Target, 5-hydroxyisourate hydrolase from the immigrans group (possibly one domain of it): MNTRKLSTHVLETSTGKAAPNIKVTVYRLDEIQEWKAIRPGQTNADGRCLLLDHGEFPNGIYKLTFHVGAYFAAKNQTTLYPAIDIIAECNENQNYHIPLLLSPYGYTTYRGT

Starting binder, a 68-residue miniprotein: GYAMLVEILKQEVRGHKKLARMLRKDIRDNGGDNERVRDDTELLAVVLALHKEFKAALPIAQALNRAQ

Modelled complex:
Amino acid sequence: MNTRKLSTHVLETSTGKAAPNIKVTVYRLDEIQEWKAIRPGQTNADGRCLLLDHGEFPNGIYKLTFHVGAYFAAKNQTTLYPAIDIIAECNENQNYHIPLLLSPYGYTTYRGT
Amino acid sequence: GYAMLVEILKQEVRGHKKLARMLRKDIRDNGGDNERVRDDTELLAVVLALHKEFKAALPIAQALNRAQ
Repeated sequence: MNTRKLSTHVLETSTGKAAPNIKVTVYRLDEIQEWKAIRPGQTNADGRCLLLDHGEFPNGIYKLTFHVGAYFAAKNQTTLYPAIDIIAECNENQNYHIPLLLSPYGYTTYRGT
Repeated sequence: GYAMLVEILKQEVRGHKKLARMLRKDIRDNGGDNERVRDDTELLAVVLALHKEFKAALPIAQALNRAQ
């Protein structure tokens, strides 16, 4: 059995720095189409976060909620985004790395390999 | 107005350039064939592509600002 991970990396494009201390909540869509919270996470000093590890990551539809409003508020900055949700269908037997390139007024995400 | 857009785009150009430098340093410092370096390298490619687009966008925003 392949052991797979779900991870992210948050970089702030407006400042050119990693984005530490961002809370990230992972949800999985259950059989009755409701979001079930699995666990909280938080980006480290490098802006990285391991969200789900070996044995914690069944196939399914996941929602990653990045609590970016609190992050910018701590820096005395306003943002359009109280939070950013990324919904991904994770059914391949491989790691999922989903970075967030973040600014107060826009963001980009993509799937890594 | 468009003066704010110009400032935002200048920040993005400088920020992406700085992120690219940070990622290159991290790749160099952690060298070899590992997950961190692969993830950084993919992210570097994306950052460089976006940097190019923001650089192209900036003079367009400056022209909009002058037309006001």

The site on the target combines strand residues, including H9, L11, G16, K17, R48, H97, L101 and Y110, with loop residues such as T13 to T15, D46, P99, Y105 and T113. The binder lays two helices across it. Helix 1 runs past the target's Y105 and its L11 to K17 stretch, while helix 2 reaches from R48 and H97 over to Y110 and T113.

Every structure and outcome here comes from computation, not from an assay. Each variant is built on the incumbent, the best design so far, and compared with it.

## Variant 1: positions 19 and 26

The binder's mutations are L to Y at position 19 and D to A at position 26, both in helix 1. L19 rests against the target's L11, T13, G16 and K17, and D26 forms a salt bridge with target R48. In terms of predicted binding, the pair is a large step backward. The complex cannot be placed with confidence, so there are no new contacts to read. Added bulk, the missing charge or both could be responsible.

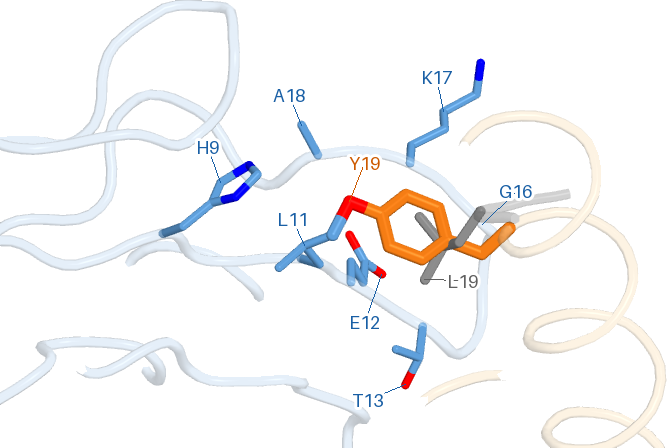
L to Y at binder position 19 beside target L11, T13, G16 and K17, with the old side chain gray, the new one orange and target residues blue. Throughout, dashed lines are the polar contacts of just the one model drawn; the text counts only contacts that most of the models share.

## Variant 2: position 42

E to D at position 42 shortens a helix 2 side chain that packs against target T113 and hydrogen-bonds to it, backbone included. The mutation leaves a stronger predicted binder, and this becomes the incumbent. D42 keeps all those contacts, and binder L43 now also reaches target P99. The shorter acid may hold the same bonds with less flexibility to give up.

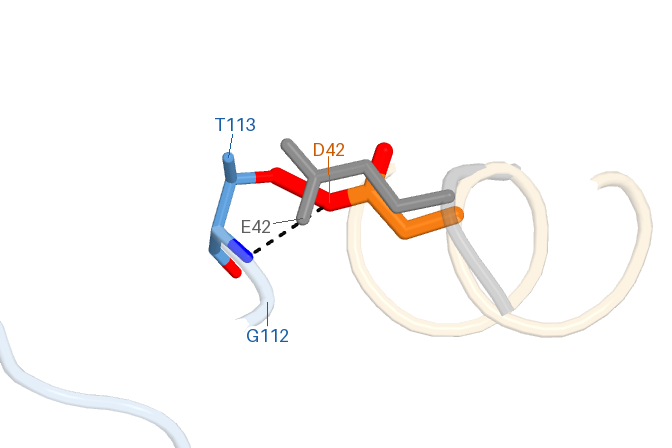
E to D at binder position 42, with target G112 and T113.

## Variant 3: positions 11 and 43

Here we have Q to R at position 11 and L to M at position 43. Binder Q11 only grazes the target's T13, S14 and Y105, whereas L43 sits among its H9, L11, P99, L101 and Y110. For binding, the pair is predicted to be beneficial, and both mutations are carried forward. R11 stays peripheral and M43 keeps the leucine's partners, while binder E12 gains packing on target S14 and binder V46 on target L101. Flexible methionine may suit this largely hydrophobic patch better, though this variant cannot divide the credit.

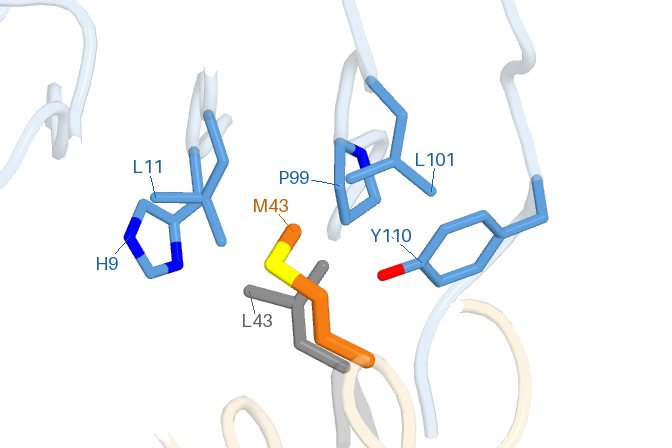
L to M at binder position 43, among target H9, L11, P99, L101 and Y110.

## Variant 4: position 18

K to P at position 18 replaces a helix 1 lysine that lies against target G16, close to the like charge of target K17. The modelled interaction is greatly weakened. P18 hardly reaches G16. Proline has no backbone NH to donate and probably distorts the helix, outweighing any relief from charge repulsion.

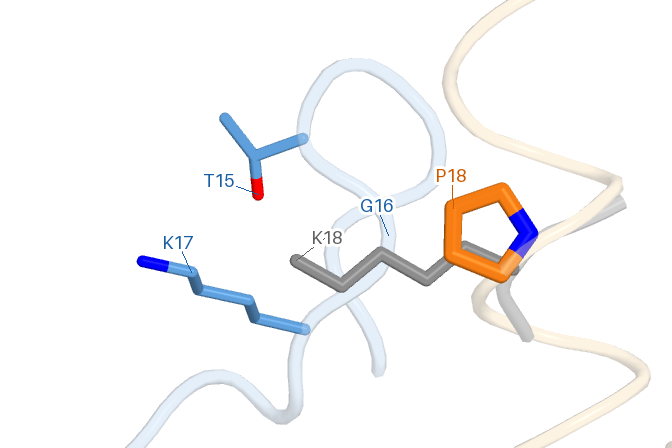
K to P at binder position 18, beside target T15, G16 and K17.

## Variant 5: positions 15 and 19

This variant combines G to Q at position 15 with L to E at position 19. Binder G15 skims the target's T13, T15 and G16, and L19 covers its L11, T13, G16 and K17. Modelled with the target, it appears a far weaker binder, and no reliable arrangement emerges. Burying a carboxylate against target L11 would be costly, and glutamine may not fit where glycine does.

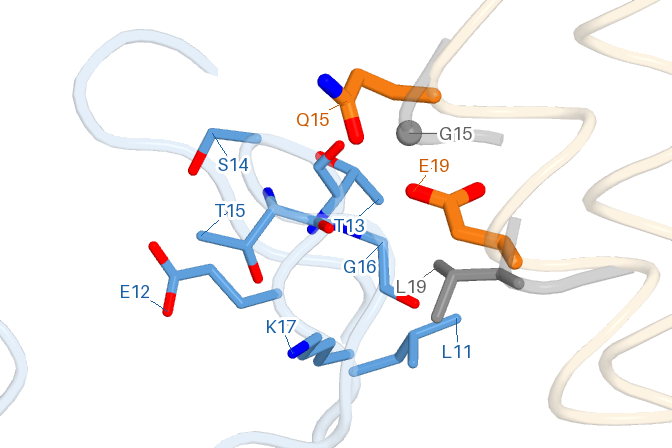
L to E at binder position 19 and G to Q at position 15, along target L11 to K17.

## Variant 6: positions 19 and 39

The mutations are L to H at position 19, in the contact with target L11, and D to N at position 39. In the incumbent, binder D39 packs against and hydrogen-bonds to the target's H9 and H97, and pairs with its R48. Computed affinity declines. H19 adds hydrogen bonds to the target backbone at E12, G16 and K17, but N39 retains only packing on H97. The new bonds may not repay the burial of a polar ring, or the loss of the acid may dominate.

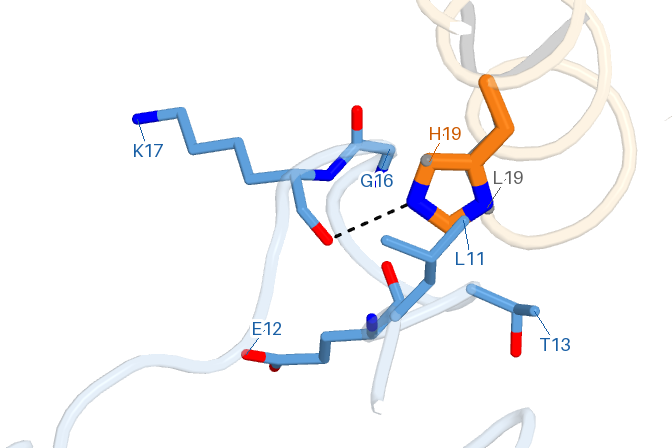
L to H at binder position 19, with target L11, E12, T13, G16 and K17.

## Variant 7: positions 16 and 34

H to L at position 16 comes with N to G at position 34. Binder H16 leans on target T13, while N34, in helix 2, has no consistent target contact. In terms of predicted binding, the pair improves on the incumbent and replaces it. L16 still meets T13, and G34 stays out of contact. Binder R11 gains a hydrogen bond to target Y105, and binder R38 packs against target T113. Leucine may suit the threonine's methyl group and stabilize the helix, but an indirect effect of G34 cannot be excluded.

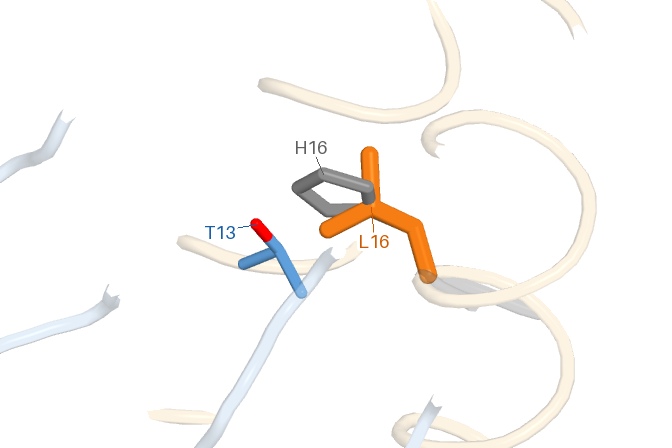
H to L at binder position 16, next to target T13.

## Variant 8: positions 11 and 36

Next are R to N at position 11 and R to W at position 36. Binder R11 hydrogen-bonds to target Y105, and R36 bridges to target D46 while lying against target R48. The mutations leave a weaker predicted binder. N11 loses its bond, W36 keeps only the packing on R48, and binder D26 no longer pairs with R48. The thinning of this charged network is a plausible cause.

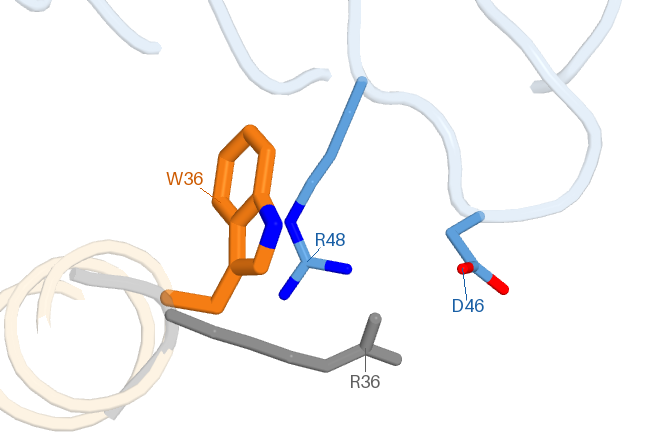
R to W at binder position 36, with target D46 and R48.

## Variant 9: positions 18 and 23

K to N at position 18 is paired with L to Y at position 23. Binder K18 contacts target G16, and L23 contacts target L11. For binding, the combination is predicted to be strongly detrimental. N18 makes only glancing contact. Y23 keeps L11 and hydrogen-bonds to target H9, while binder D39 loses both H9 and target R48. The tyrosine seems to displace the aspartate, although losing the lysine may matter as well.

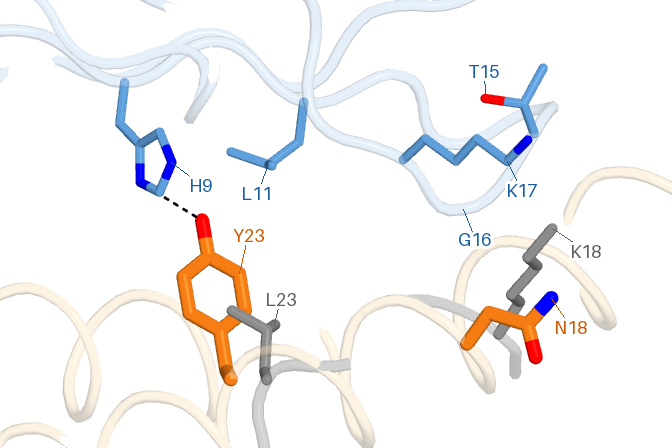
L to Y at binder position 23 and K to N at position 18, with target H9, L11, G16 and K17.

## Variant 10: positions 8 and 15

The mutations are I to V at position 8, which packs against target Y105, and G to M at position 15, which just brushes the target's T13 to G16. The modelled interaction is weakened. V8 still meets Y105, and M15 now lies against S14, T15 and G16, but the hydrogen bonds from binder R11 to target Y105 and from binder E12 to target S103 disappear. A side chain at 15 may nudge helix 1 out of place, though valine could also contribute.

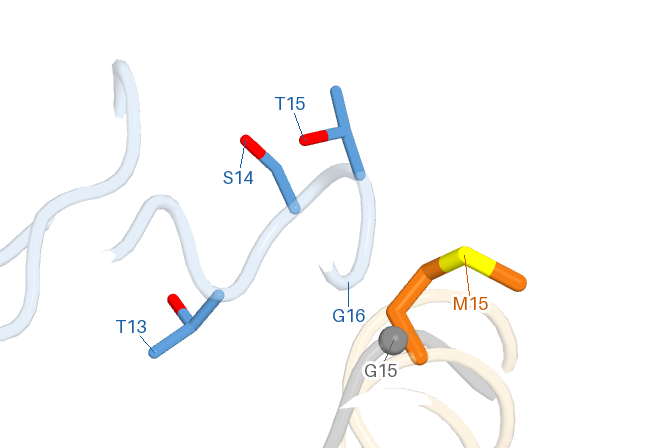
G to M at binder position 15, beside target T13 to G16.

## Variant 11: positions 18 and 19

K to L at position 18 and L to F at position 19 alter neighbors that both touch target G16, with L19 also covering target L11. In the model this appears a much weaker binder. L18 loses G16. F19 reaches target L101, but binder M22 and L23 come away from L11. The ring probably props the helix off the surface, and the change at 18 may add to the cost.

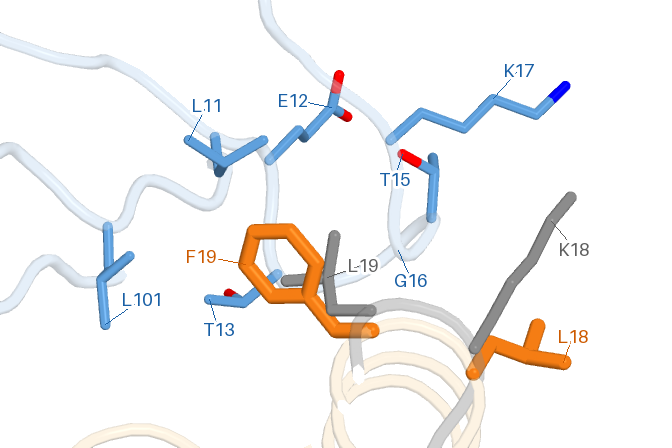
L to F at binder position 19 and K to L at position 18, with target L11, G16, K17 and L101.

## Variant 12: position 43

M to F at position 43 changes the residue nestled among the target's H9, L11, P99, L101 and Y110. Computed affinity falls below the incumbent's. F43 keeps those partners and adds a backbone hydrogen bond to Y110, but binder V47 loses target L101. Hydrophobicity alone seems insufficient, since a rigid ring may disturb the packing around it.

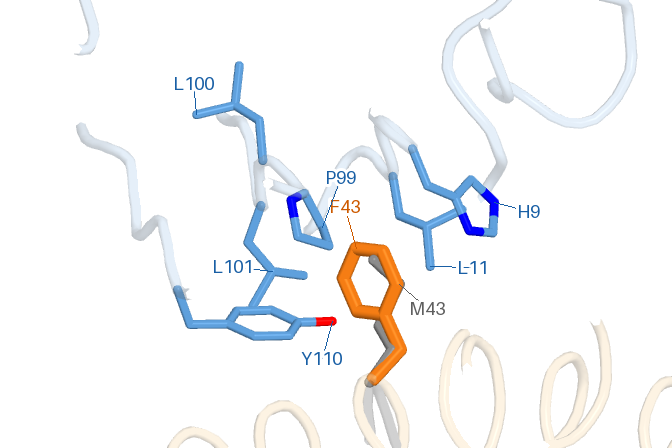
M to F at binder position 43, among target H9, L11, P99, L101 and Y110.

## Variant 13: position 19

L to Y at position 19 now appears alone, replacing the leucine on the target's L11, T13, G16 and K17. In predicted binding, it is a large step backward. Y19 loses T13, binder M22 and L23 lose target L11, and binder M43 loses target Y110. As with phenylalanine, the ring seems too large for the space, and this mutation could by itself account for variant 1.

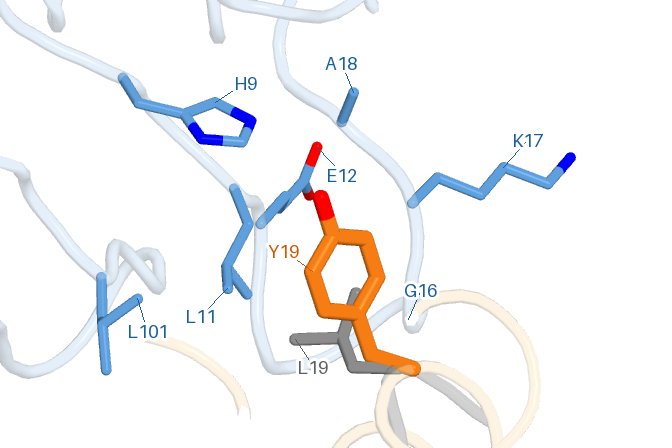
L to Y at binder position 19, with target H9, L11, G16, K17 and L101.

## Variant 14: positions 11 and 26

R to W at position 11 accompanies D to E at position 26. Binder R11 hydrogen-bonds to target Y105, and D26 pairs with target R48. The result is expected to bind more weakly. W11 packs against Y105 without the bond, and E26 keeps the salt bridge. Either the missing hydrogen bond or the longer acid could be the cause.

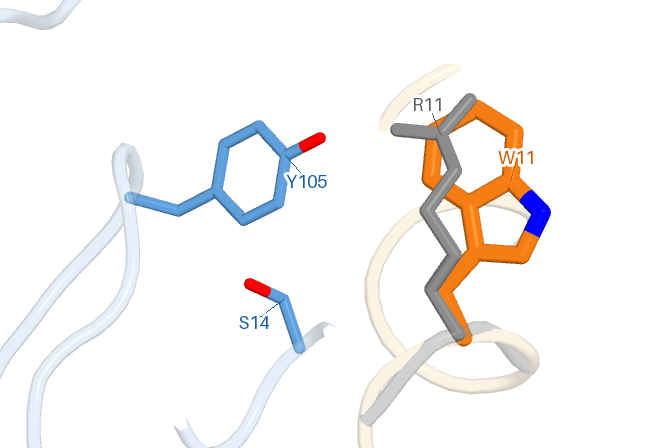
R to W at binder position 11, near target S14 and Y105.

## Variant 15: positions 36 and 47

The mutations are R to L at position 36, which engages the target's D46 and R48, and V to G at position 47, which packs against its L101. They are predicted to be detrimental to binding. L36 loses the D46 salt bridge and, as in variant 8, binder D26 lets go of R48. G47 scarcely touches L101. Lost charge pairing and lost packing are both plausible causes.

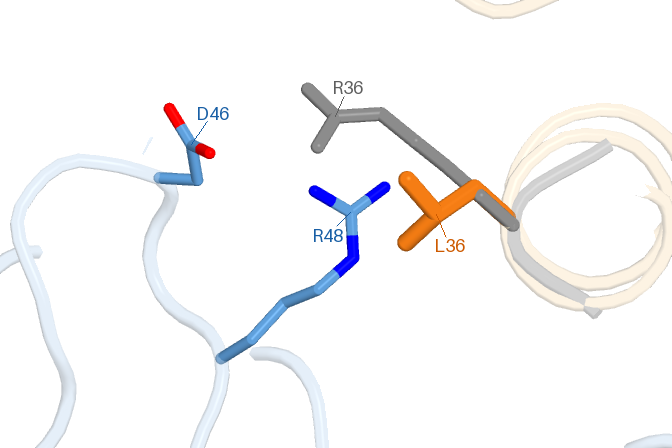
R to L at binder position 36, with target D46 and R48.

## Variant 16: positions 8 and 43

I to V at position 8, against target Y105, is combined with M to K at position 43, in the patch around the target's L11, L101 and Y110. The modelled interaction is severely weakened. V8 keeps its contact. K43 leaves those three residues, hydrogen-bonds to target H97 and approaches the positive target R48, while binder D39 loses target H9 and R48. The lysine is the likelier cause, apparently disrupting both hydrophobic and charged contacts.

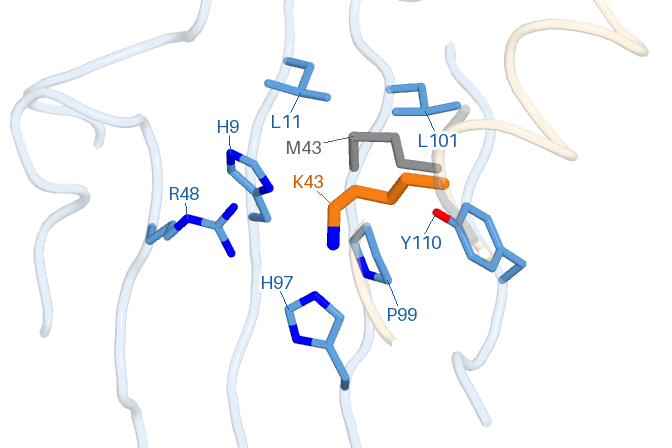
M to K at binder position 43, with target H9, L11, R48, H97, L101 and Y110.

## Variant 17: positions 16 and 42

L to H at position 16 restores the original residue against target T13, and D to R at position 42 replaces the acid bonded to target T113. Modelled in complex, this appears a weaker binder. H16 still touches T13. R42 trades the T113 hydrogen bonds for one to the backbone of target G112, and binder R38 loses T113. Since T113 ends the modelled chain, a short acid may suit it better, but the histidine may share the cost.

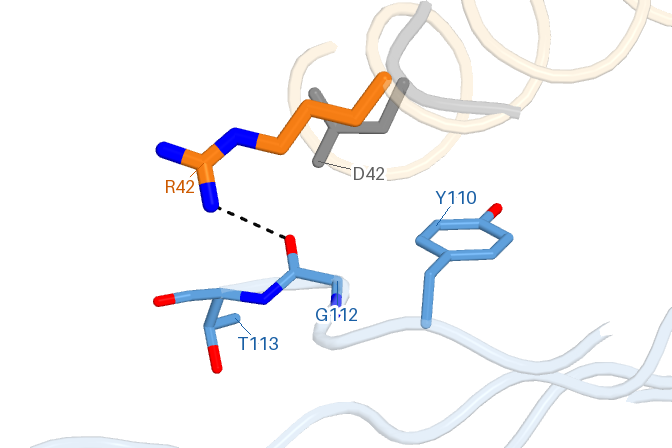
D to R at binder position 42, with target Y110, G112 and T113.

## Variant 18: positions 16 and 39

L to K at position 16, beside target T13, comes with D to Q at position 39, which engages the target's H9, H97 and R48. Computed affinity declines. K16 keeps T13, while Q39 loses both histidine hydrogen bonds and has only a hydrogen bond to R48 in place of the salt bridge. With variant 6, this suggests that an amide substitutes poorly for the acid, though neither tests it alone.

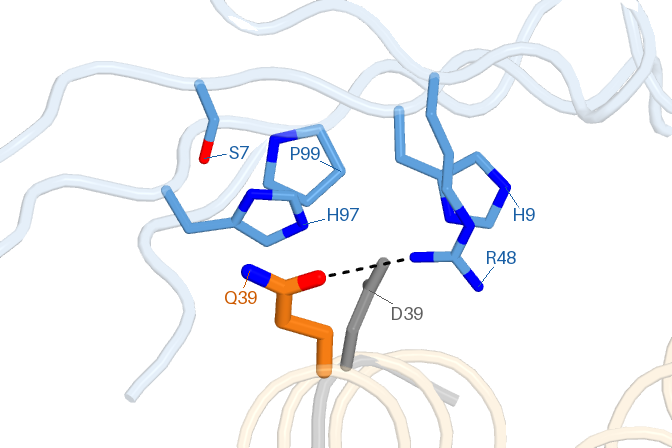
D to Q at binder position 39, with target H9, R48 and H97.

## Variant 19: position 11

R to Q at position 11 returns the starting residue in place of the arginine bonded to target Y105. In predicted binding it is neither a gain nor a loss, so the incumbent stands. Q11 also hydrogen-bonds to Y105 and adds packing and a hydrogen bond to the backbone of target S14. The positive charge looks dispensable, which points to M43 as the source of the gain in variant 3, albeit in a slightly different background.

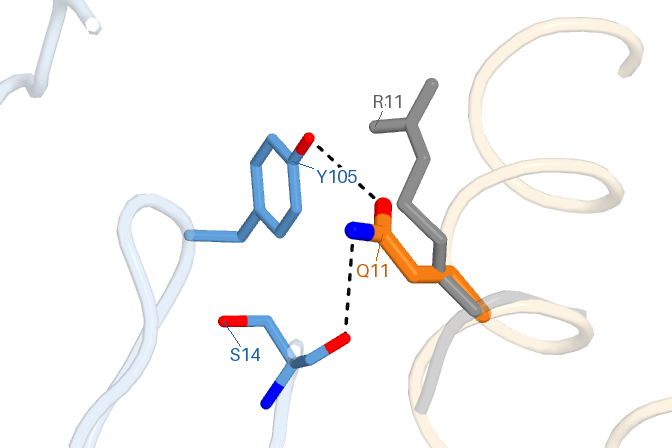
R to Q at binder position 11, with target S14 and Y105.

## The final design and what the target wants

The best design is variant 7: GYAMLVEILKREVRGLKKLARMLRKDIRDNGGDGERVRDDTDMLAVVLALHKEFKAALPIAQALNRAQ

It carries Q to R at position 11, H to L at 16, N to G at 34, E to D at 42 and L to M at 43. It is predicted to bind far better than the start, with a confidently modelled interface.

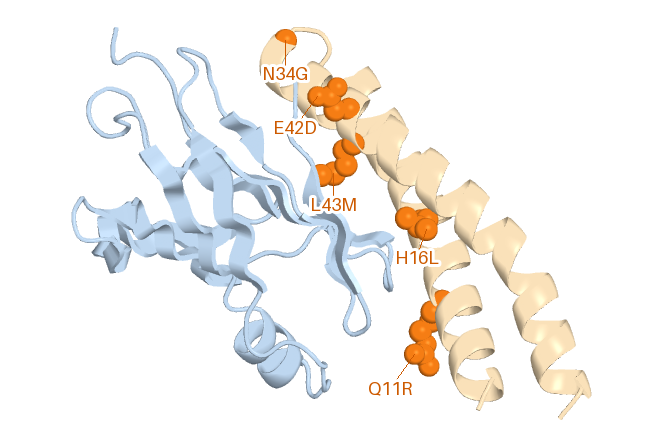
The final complex, with the target pale blue, the binder pale orange and side chains that differ from the start as orange spheres.

The predictions favor a snug, nonaromatic core over the target's L11, L101 and Y110, built from binder L19, M22, L23, M43, V46 and V47. Position 19 is especially demanding, as every variant replacing its leucine fares worse, and position 43 does best with methionine.

Around that core they favor a short acid at binder position 42 for target T113 and, on less direct evidence, D39 for the target's H9, H97 and R48, and R36 for its D46. Binder D26 and D40 also pair with target R48. Along helix 1, the preferred designs keep I8 against target Y105, E12 bonded to target T13 and S103, glycine at 15, leucine at 16 and lysine at 18. Position 11 accepts arginine or glutamine, either of which can hydrogen-bond to target Y105.

They argue against aromatic rings or charges in the core, proline at 18, and giving up the charges at 36 and 39. In these models, a new contact seldom pays when it comes at the expense of the neighbors' packing or hydrogen bonds.